# Fitting a minibinder to a mixed surface on lysozyme

This site on lysozyme sets aromatic and aliphatic side chains among charged ones, beside a loop with exposed backbone. A binder has to cover the greasy parts while leaving each polar group either a partner or access to water. All structures and outcomes here come from computation, and none from binding experiments.

Target sequence: MNIVDLIALFEGYRARAYHCSEGYPTIGYGKKLGPKGAPLDFYQLEVSERVAKFWLEEDIRELAPVANTLCPGLDGVRHGALISMVYQMGERGVKKFKKMLSALAAGDWQRAHDEALDSVWANQTPHRAQKTAIMLLTGEWPA

Starting binder, 64 residues: MKKIFIFLEITDEASAEDLQIIRDFLKGLSKSENEKSVKEKMAEFNEKVSSLSKDKFSFSKKRV

Predicted starting complex, target first:
């Protein structure tokens, strides 16, 4: 398992634009196209799975250093968990998880898990949040 | 009554360079703050894509 495959699993593939659970126009593997509530008619695009995967890989490559800035020195699995969170809610959104980030910096994996789940994010996307929090706790990719 | 849309299909024949150009445009589009800005940027995008080779991209009419 790697971070590209994990995010592809979480997001799923859609060939045409749709509104995600947060109301953002989205395409491919969760690629945000514009502001919340923007009409889908603006996004008359169809992308193949190969194209969507290429863009996902490039987006993740750009987010890896962003995640590292949020918490340097993490192992690959926990770094991947942060990449997944940044892909879903952006760097600004993950910065709001101050207690989680502080716990990660201290190596307090149980607290990082608990603080990640103590959030609106965990209520809105509970299965994704639970799998992500377990990665923070264990340092292991989901089964 | 039927509703016809013109769709831009980004095919597997598009080069990695072309896909990166489109990706960069979509990144700029995703940062738009309002509907008017999105409309303007999509119009510019469609004009730019219309100038590219059709063997890399396709336009189709789709019923909705």

The binder's first strand pairs with the backbone of target Q44 and E46. Its first helix lies across target F54 and W55 and reaches the acidic D59 and E62, while its second helix meets target P35, F42 and Y43. Mutations always refer to the binder, and each mutant is compared with the parent, the best design up to that point.

## 1. R23P/L26F/M42P

R23P/L26F/M42P is predicted to diminish binding sharply. In the parent, R23 forms salt bridges with target D59 and E62, L26 rests against target K31 and W55, and M42 grazes target F42 and Y43. The mutant has no reliable bound structure. Proline lacks a backbone amide hydrogen, so placing one in each helix could disrupt the fold, but the three effects cannot be separated here.

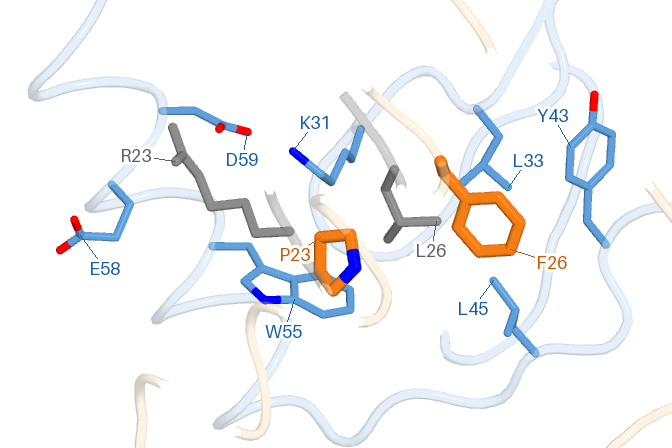
R23P and L26F overlaid on the parent's pose near target K31, W55 and D59, with old side chains gray, new ones orange and target residues blue. Each close-up shows one of several predicted models, with close polar atoms joined by dashes; some don't hold up in repeat predictions, and the text doesn't count them.

## 2. V38D

With V38D, the modelled interaction gets much weaker. The valine nestles among target P35, F42 and Y43, whereas the aspartate version cannot be placed with confidence. Burying a carboxylate among these rings would probably cost it its water without supplying a countercharge.

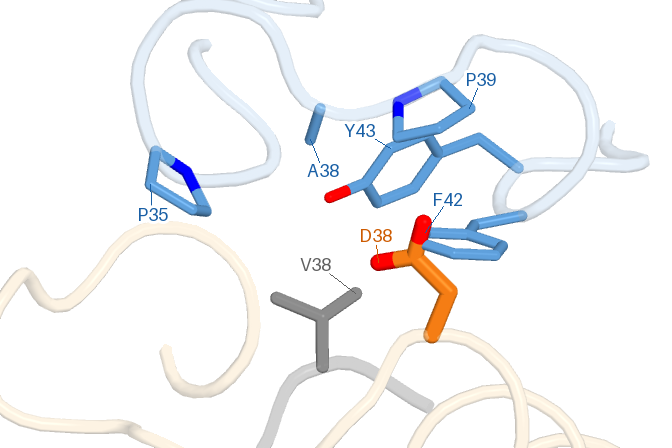
V38D overlaid on the parent's pose beside target P35, F42 and Y43.

## 3. E35F

E35F is expected to help. The glutamate in the second helix touches target P39 and F42. Phenylalanine keeps both and extends across target P35, G37 and A38. A flat, nonpolar ring seems a better cover than a charged group for this proline-rich loop. This mutant becomes the parent.

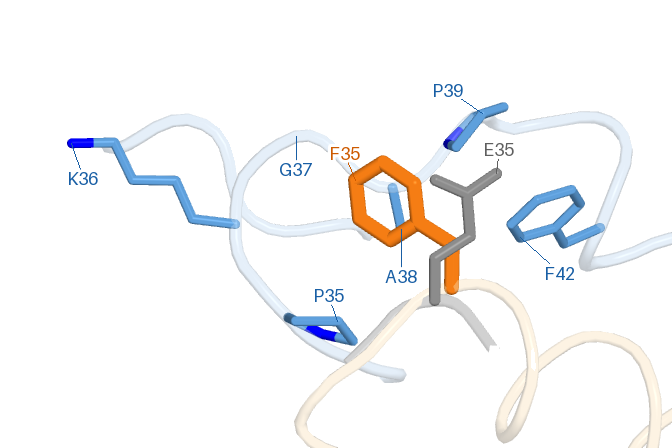
E35F against target P35, G37, A38, P39 and F42.

## 4. E33T

E33T leaves predicted binding essentially unchanged. Both side chains only brush target P35 from a binder loop, so there is apparently little to gain or lose. The parent keeps E33.

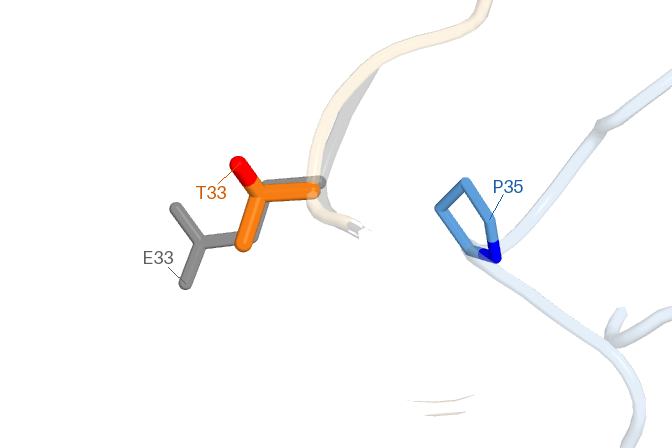
E33T near target P35.

## 5. R23Y/F35W/M42Q

The modelled interaction gets far weaker with R23Y/F35W/M42Q, and no dependable pose emerges. Tyrosine cannot reproduce the salt bridges of R23, and tryptophan enlarges the ring lying on the target's proline-rich loop. Glutamine puts an amide where M42 meets target Y43 and L45. Any of these could contribute.

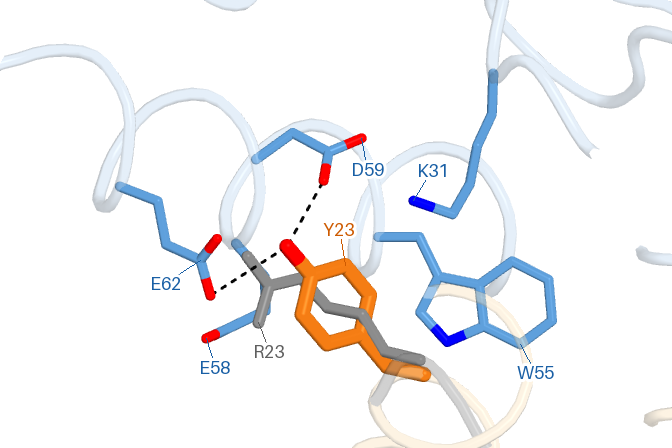
R23Y near target K31, W55, E58, D59 and E62.

## 6. L26F

On its own, L26F is expected to hurt. Leucine contacts target K31 and W55, while phenylalanine keeps W55 but trades K31 for L33 and L45. The strand pairing also shifts, with binder I6 replacing L8 as the backbone partner of target Q44. The ring may be too bulky to fit without disturbing its surroundings.

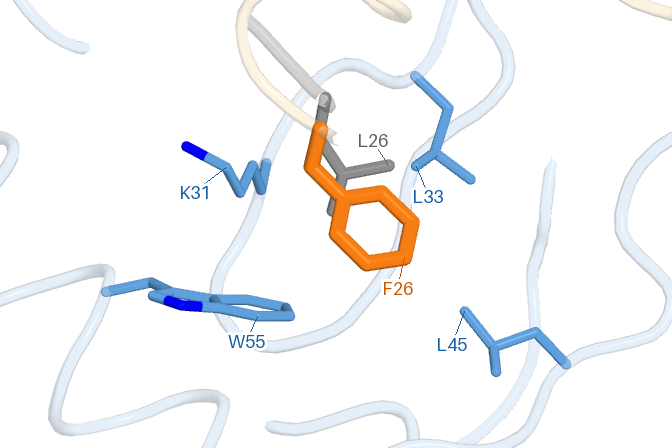
L26F among target K31, L33, L45 and W55.

## 7. R23W

R23W is predicted to diminish binding severely, leaving no trustworthy pose. Arginine does two jobs here: it lies along target W55 and E58, and its charged tip pairs with D59 and E62. Tryptophan offers surface but no charge. All three replacements tried at this position remove the charge, and this single mutation gives the clearest evidence that arginine matters.

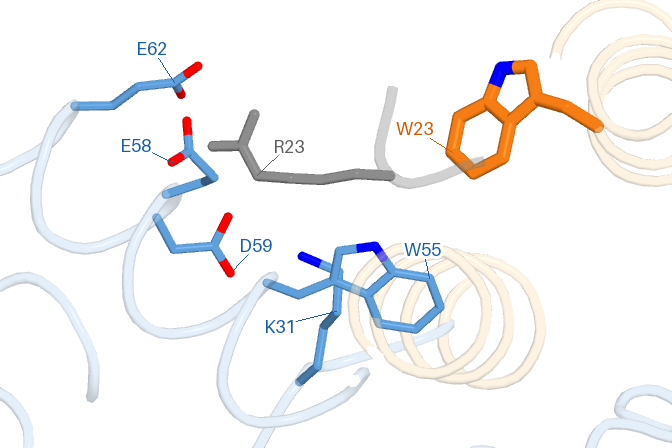
R23W overlaid on the parent's pose near target W55, E58, D59 and E62.

## 8. A16I

A16I weakens the modelled interaction. Alanine already touches target F54, and isoleucine finds no additional partner, while the strand pairing shifts as in mutant 6. A branched side chain may crowd this part of the first helix, although the local contacts do not settle the cause.

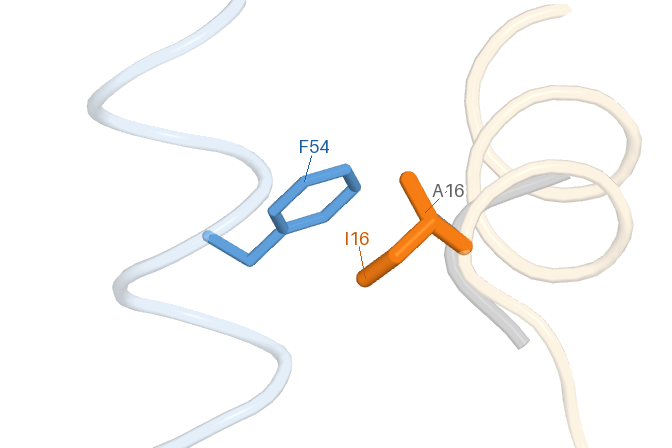
A16I beside target F54.

## 9. I4F/I6M/S30G

Together, I4F/I6M/S30G are predicted to boost binding. Position 4 has no lasting target contact before or after, and position 6 only skims target Q44. S30 rests on target L33, whereas glycine lightly touches K32, L33 and G34. Elsewhere, binder F45 gains contact with target L45. A subtle repacking is plausible, but no single mutation can take the credit. All three are carried forward.

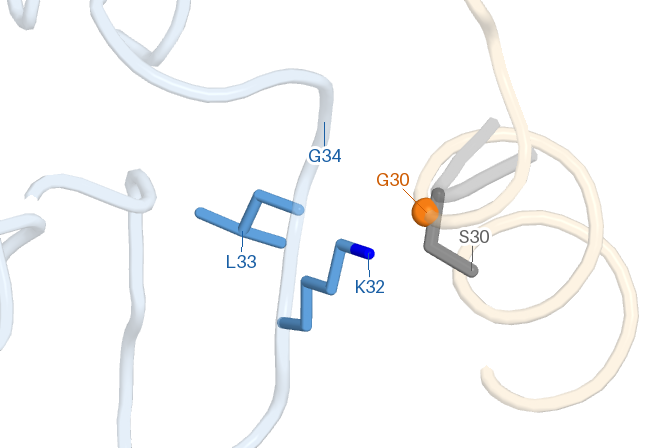
S30G next to target K32, L33 and G34.

## 10. Q20I

The modelled interaction gets stronger with Q20I. Glutamine hardly reaches target F54 and E58, but isoleucine settles against the F54 ring, probably shielding more of it from water. Compare mutant 8: the same side chain near the same ring fares differently one helical turn away. I20 joins the parent.

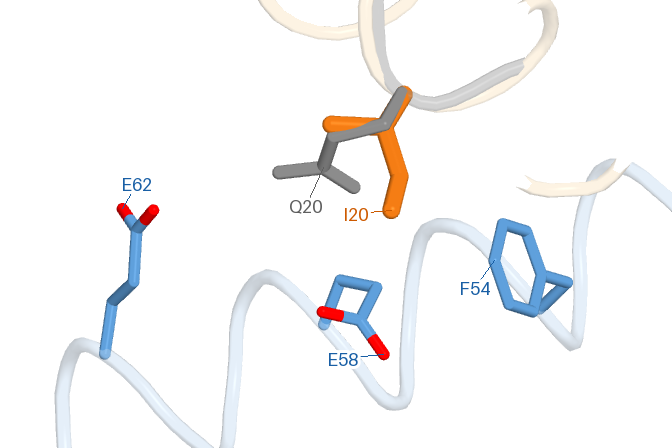
Q20I near target F54, E58 and E62.

## 11. V38L

V38L is expected to hurt badly. Leucine retains target P35 and F42 but loses Y43, and binder L29 loses its contacts with target L33 and Y43. The longer side chain may wedge the surfaces apart. Taken with V38D, this suggests that the position needs both nonpolar character and valine's compact shape.

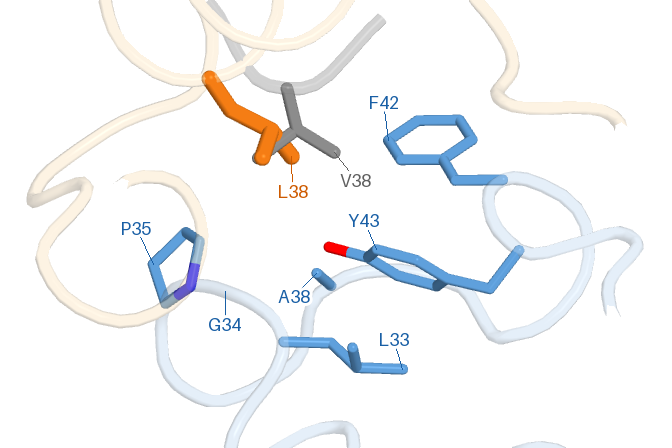
V38L among target L33, P35, F42 and Y43.

## 12. L26Q

L26Q makes the modelled interaction much weaker. Leucine in this parent touches target K31, L45 and W55. Glutamine gains a hydrogen bond to K31 but gives up L45, and both the overall pose and the strand pairing shift. The new bond seems poor compensation for putting an amide into a greasy space. With L26F, this points to a medium-sized aliphatic residue.

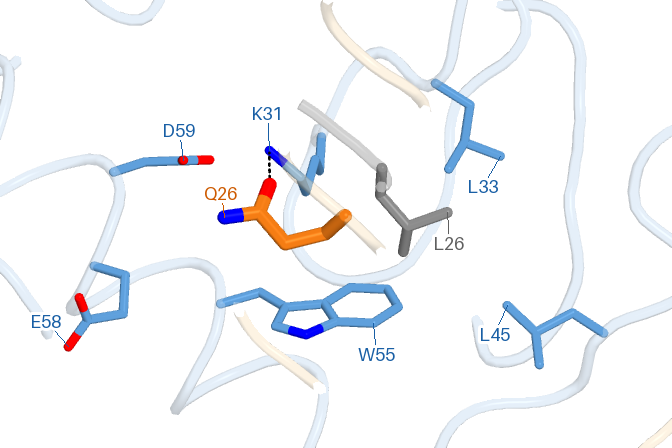
L26Q among target K31, L45 and W55.

## 13. F7T

Predicted binding holds about steady with F7T. Phenylalanine lies against target R16, Q44 and L45. Threonine loses R16, keeps the other two, adds E46 and forms a hydrogen bond with Q44. The gains and losses appear to cancel, so a ring is not essential in this parent. F7 stays.

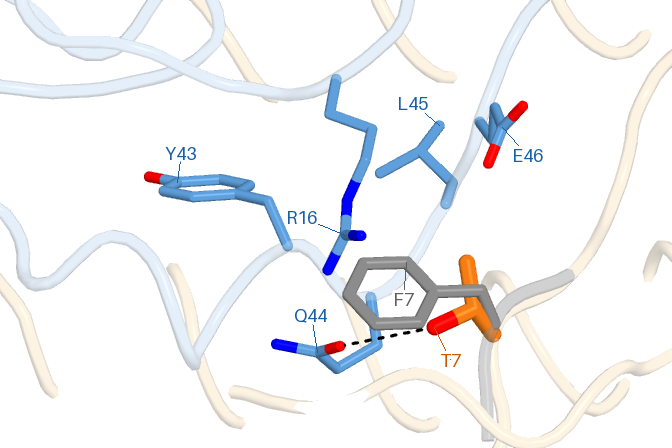
F7T beside target R16, Q44, L45 and E46.

## 14. N34V

N34V is predicted to diminish binding greatly. Asparagine only grazes target P35, and valine makes no persistent contact, so the direct contacts explain little. Asparagine just before a helix often caps it or supports a turn, and valine may unsettle that geometry. Farther away, binder R23 loses its packing against target E58 and D59.

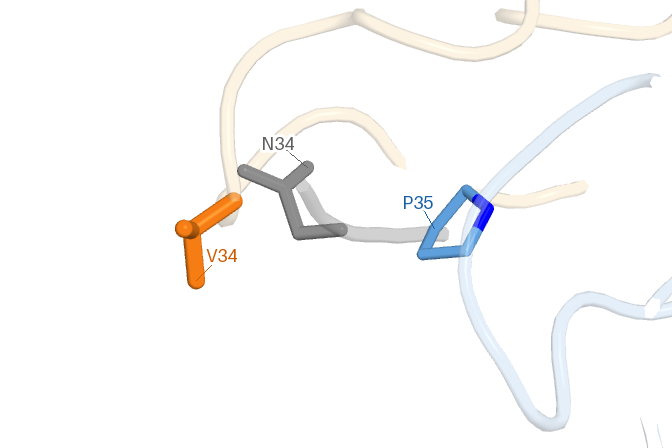
N34V near target P35.

## 15. F45I

F45I is expected to hurt. The binder's phenylalanine reaches from the second helix to target L45, and isoleucine makes no stable contact with the target. The shorter side chain probably leaves a gap, and it may also support the binder's own core less well.

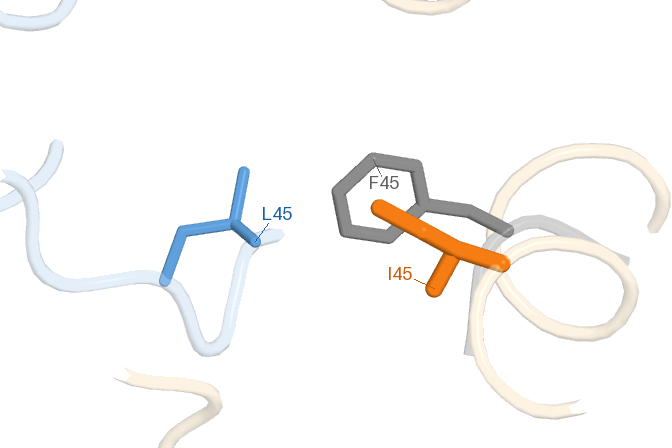
F45I near target L45.

## 16. K62G

The modelled interaction gets weaker with K62G. Lysine, on the binder's second strand, lies against target R16 despite their like charges and forms a salt bridge with target E46. Glycine loses the bridge and scarcely touches R16, and the first strand's pairing shifts again. The ion pair and packing seem to outweigh the repulsion, though glycine may also loosen the strand.

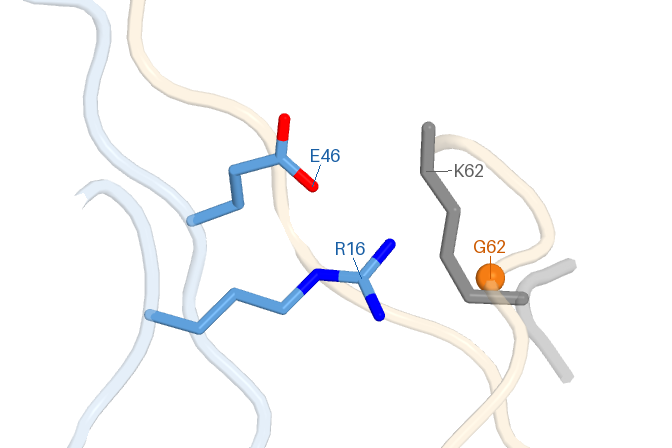
K62G near target R16 and E46.

## 17. F5Q

F5Q is predicted to boost binding. Phenylalanine contacts target Q44, while glutamine touches both Q44 and D41. An amide plausibly suits this polar edge better than a ring. Other contacts rearrange too: binder I10 gains target V51 but loses backbone hydrogen bonds to E46 and S48, so the benefit may not be purely local. Q5 is carried forward.

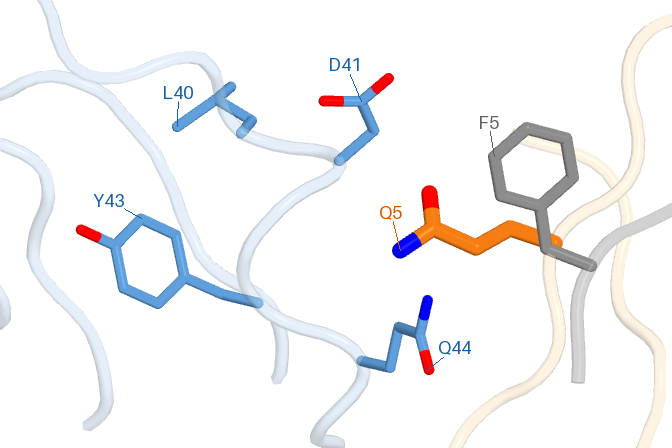
F5Q beside target D41 and Q44.

## 18. F7K/D12E/K54E

F7K/D12E/K54E weakens the modelled interaction. F7 covers target R16, L45 and E46, whereas lysine touches Q44 and brings its positive charge close to R16. Binder D12 has a salt bridge with target R50, which glutamate exchanges for simple packing and a hydrogen bond to S48. Binder position 54 stays clear of the target. Either interface mutation could be costly.

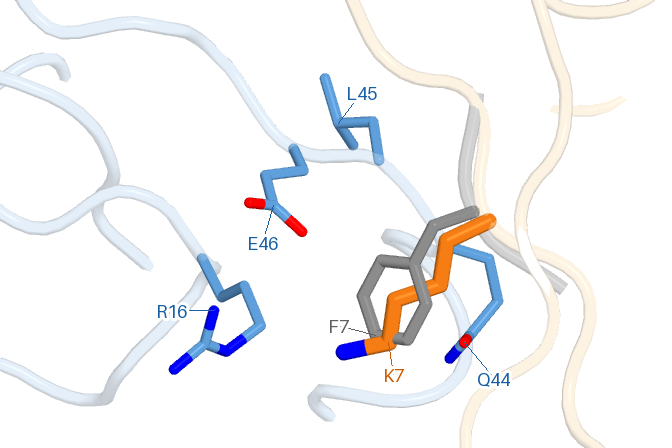
F7K, from the triple mutant, near target R16, Q44, L45 and E46.

## 19. F7K

Alone, F7K is expected to hurt severely. Lysine forms a salt bridge with target E46 but abandons the phenylalanine's contacts with R16 and L45, and binder K62 loses its packing against E46. Since threonine keeps L45 and is tolerated in an earlier parent, the trouble may be lost L45 coverage or added positive charge. The milder loss in mutant 18 suggests that the accompanying mutations partly offset it.

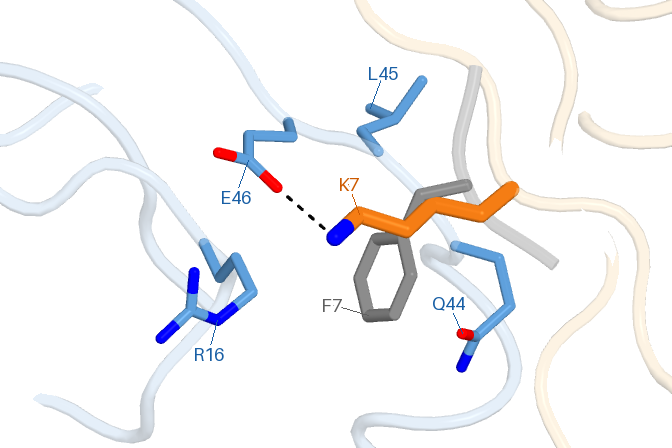
F7K alone near target R16, Q44, L45 and E46.

## What this target wants from a binder

The best design is mutant 17, which carries I4F/F5Q/I6M/Q20I/S30G/E35F. It has a confidently modelled interface and is predicted to bind far more strongly than the starting binder.

Final sequence: MKKFQMFLEITDEASAEDLIIIRDFLKGLGKSENFKSVKEKMAEFNEKVSSLSKDKFSFSKKRV

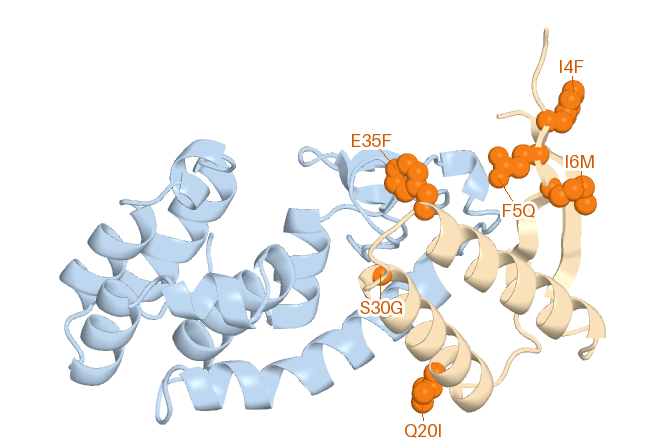
The final complex, with the target pale blue, the binder pale orange and side chains that differ from the start as orange spheres.

The predictions favor closely fitted nonpolar side chains over the target's exposed rings. On the binder's first helix, that means a small A16 and an isoleucine at 20 against target F54, with leucine at 26 against W55 and L45. On the second helix, it means phenylalanine at 35 over the proline-rich loop, a compact valine at 38 against target P35, F42 and Y43, and retaining phenylalanine at 45.

Around these patches, the predictions favor arginine at binder position 23 for target D59 and E62, lysine at 62 for target E46, and glutamine at 5 beside target D41 and Q44. Binder L8 supplies the backbone pairing, and position 7 accepts phenylalanine or, in the parent tested, threonine.

The changes to avoid, by these predictions, are extra bulk at binder positions 16, 26 and 38, polar groups at 26 and 38, lysine at 7, removal of R23 or K62, and valine in place of the loop residue N34.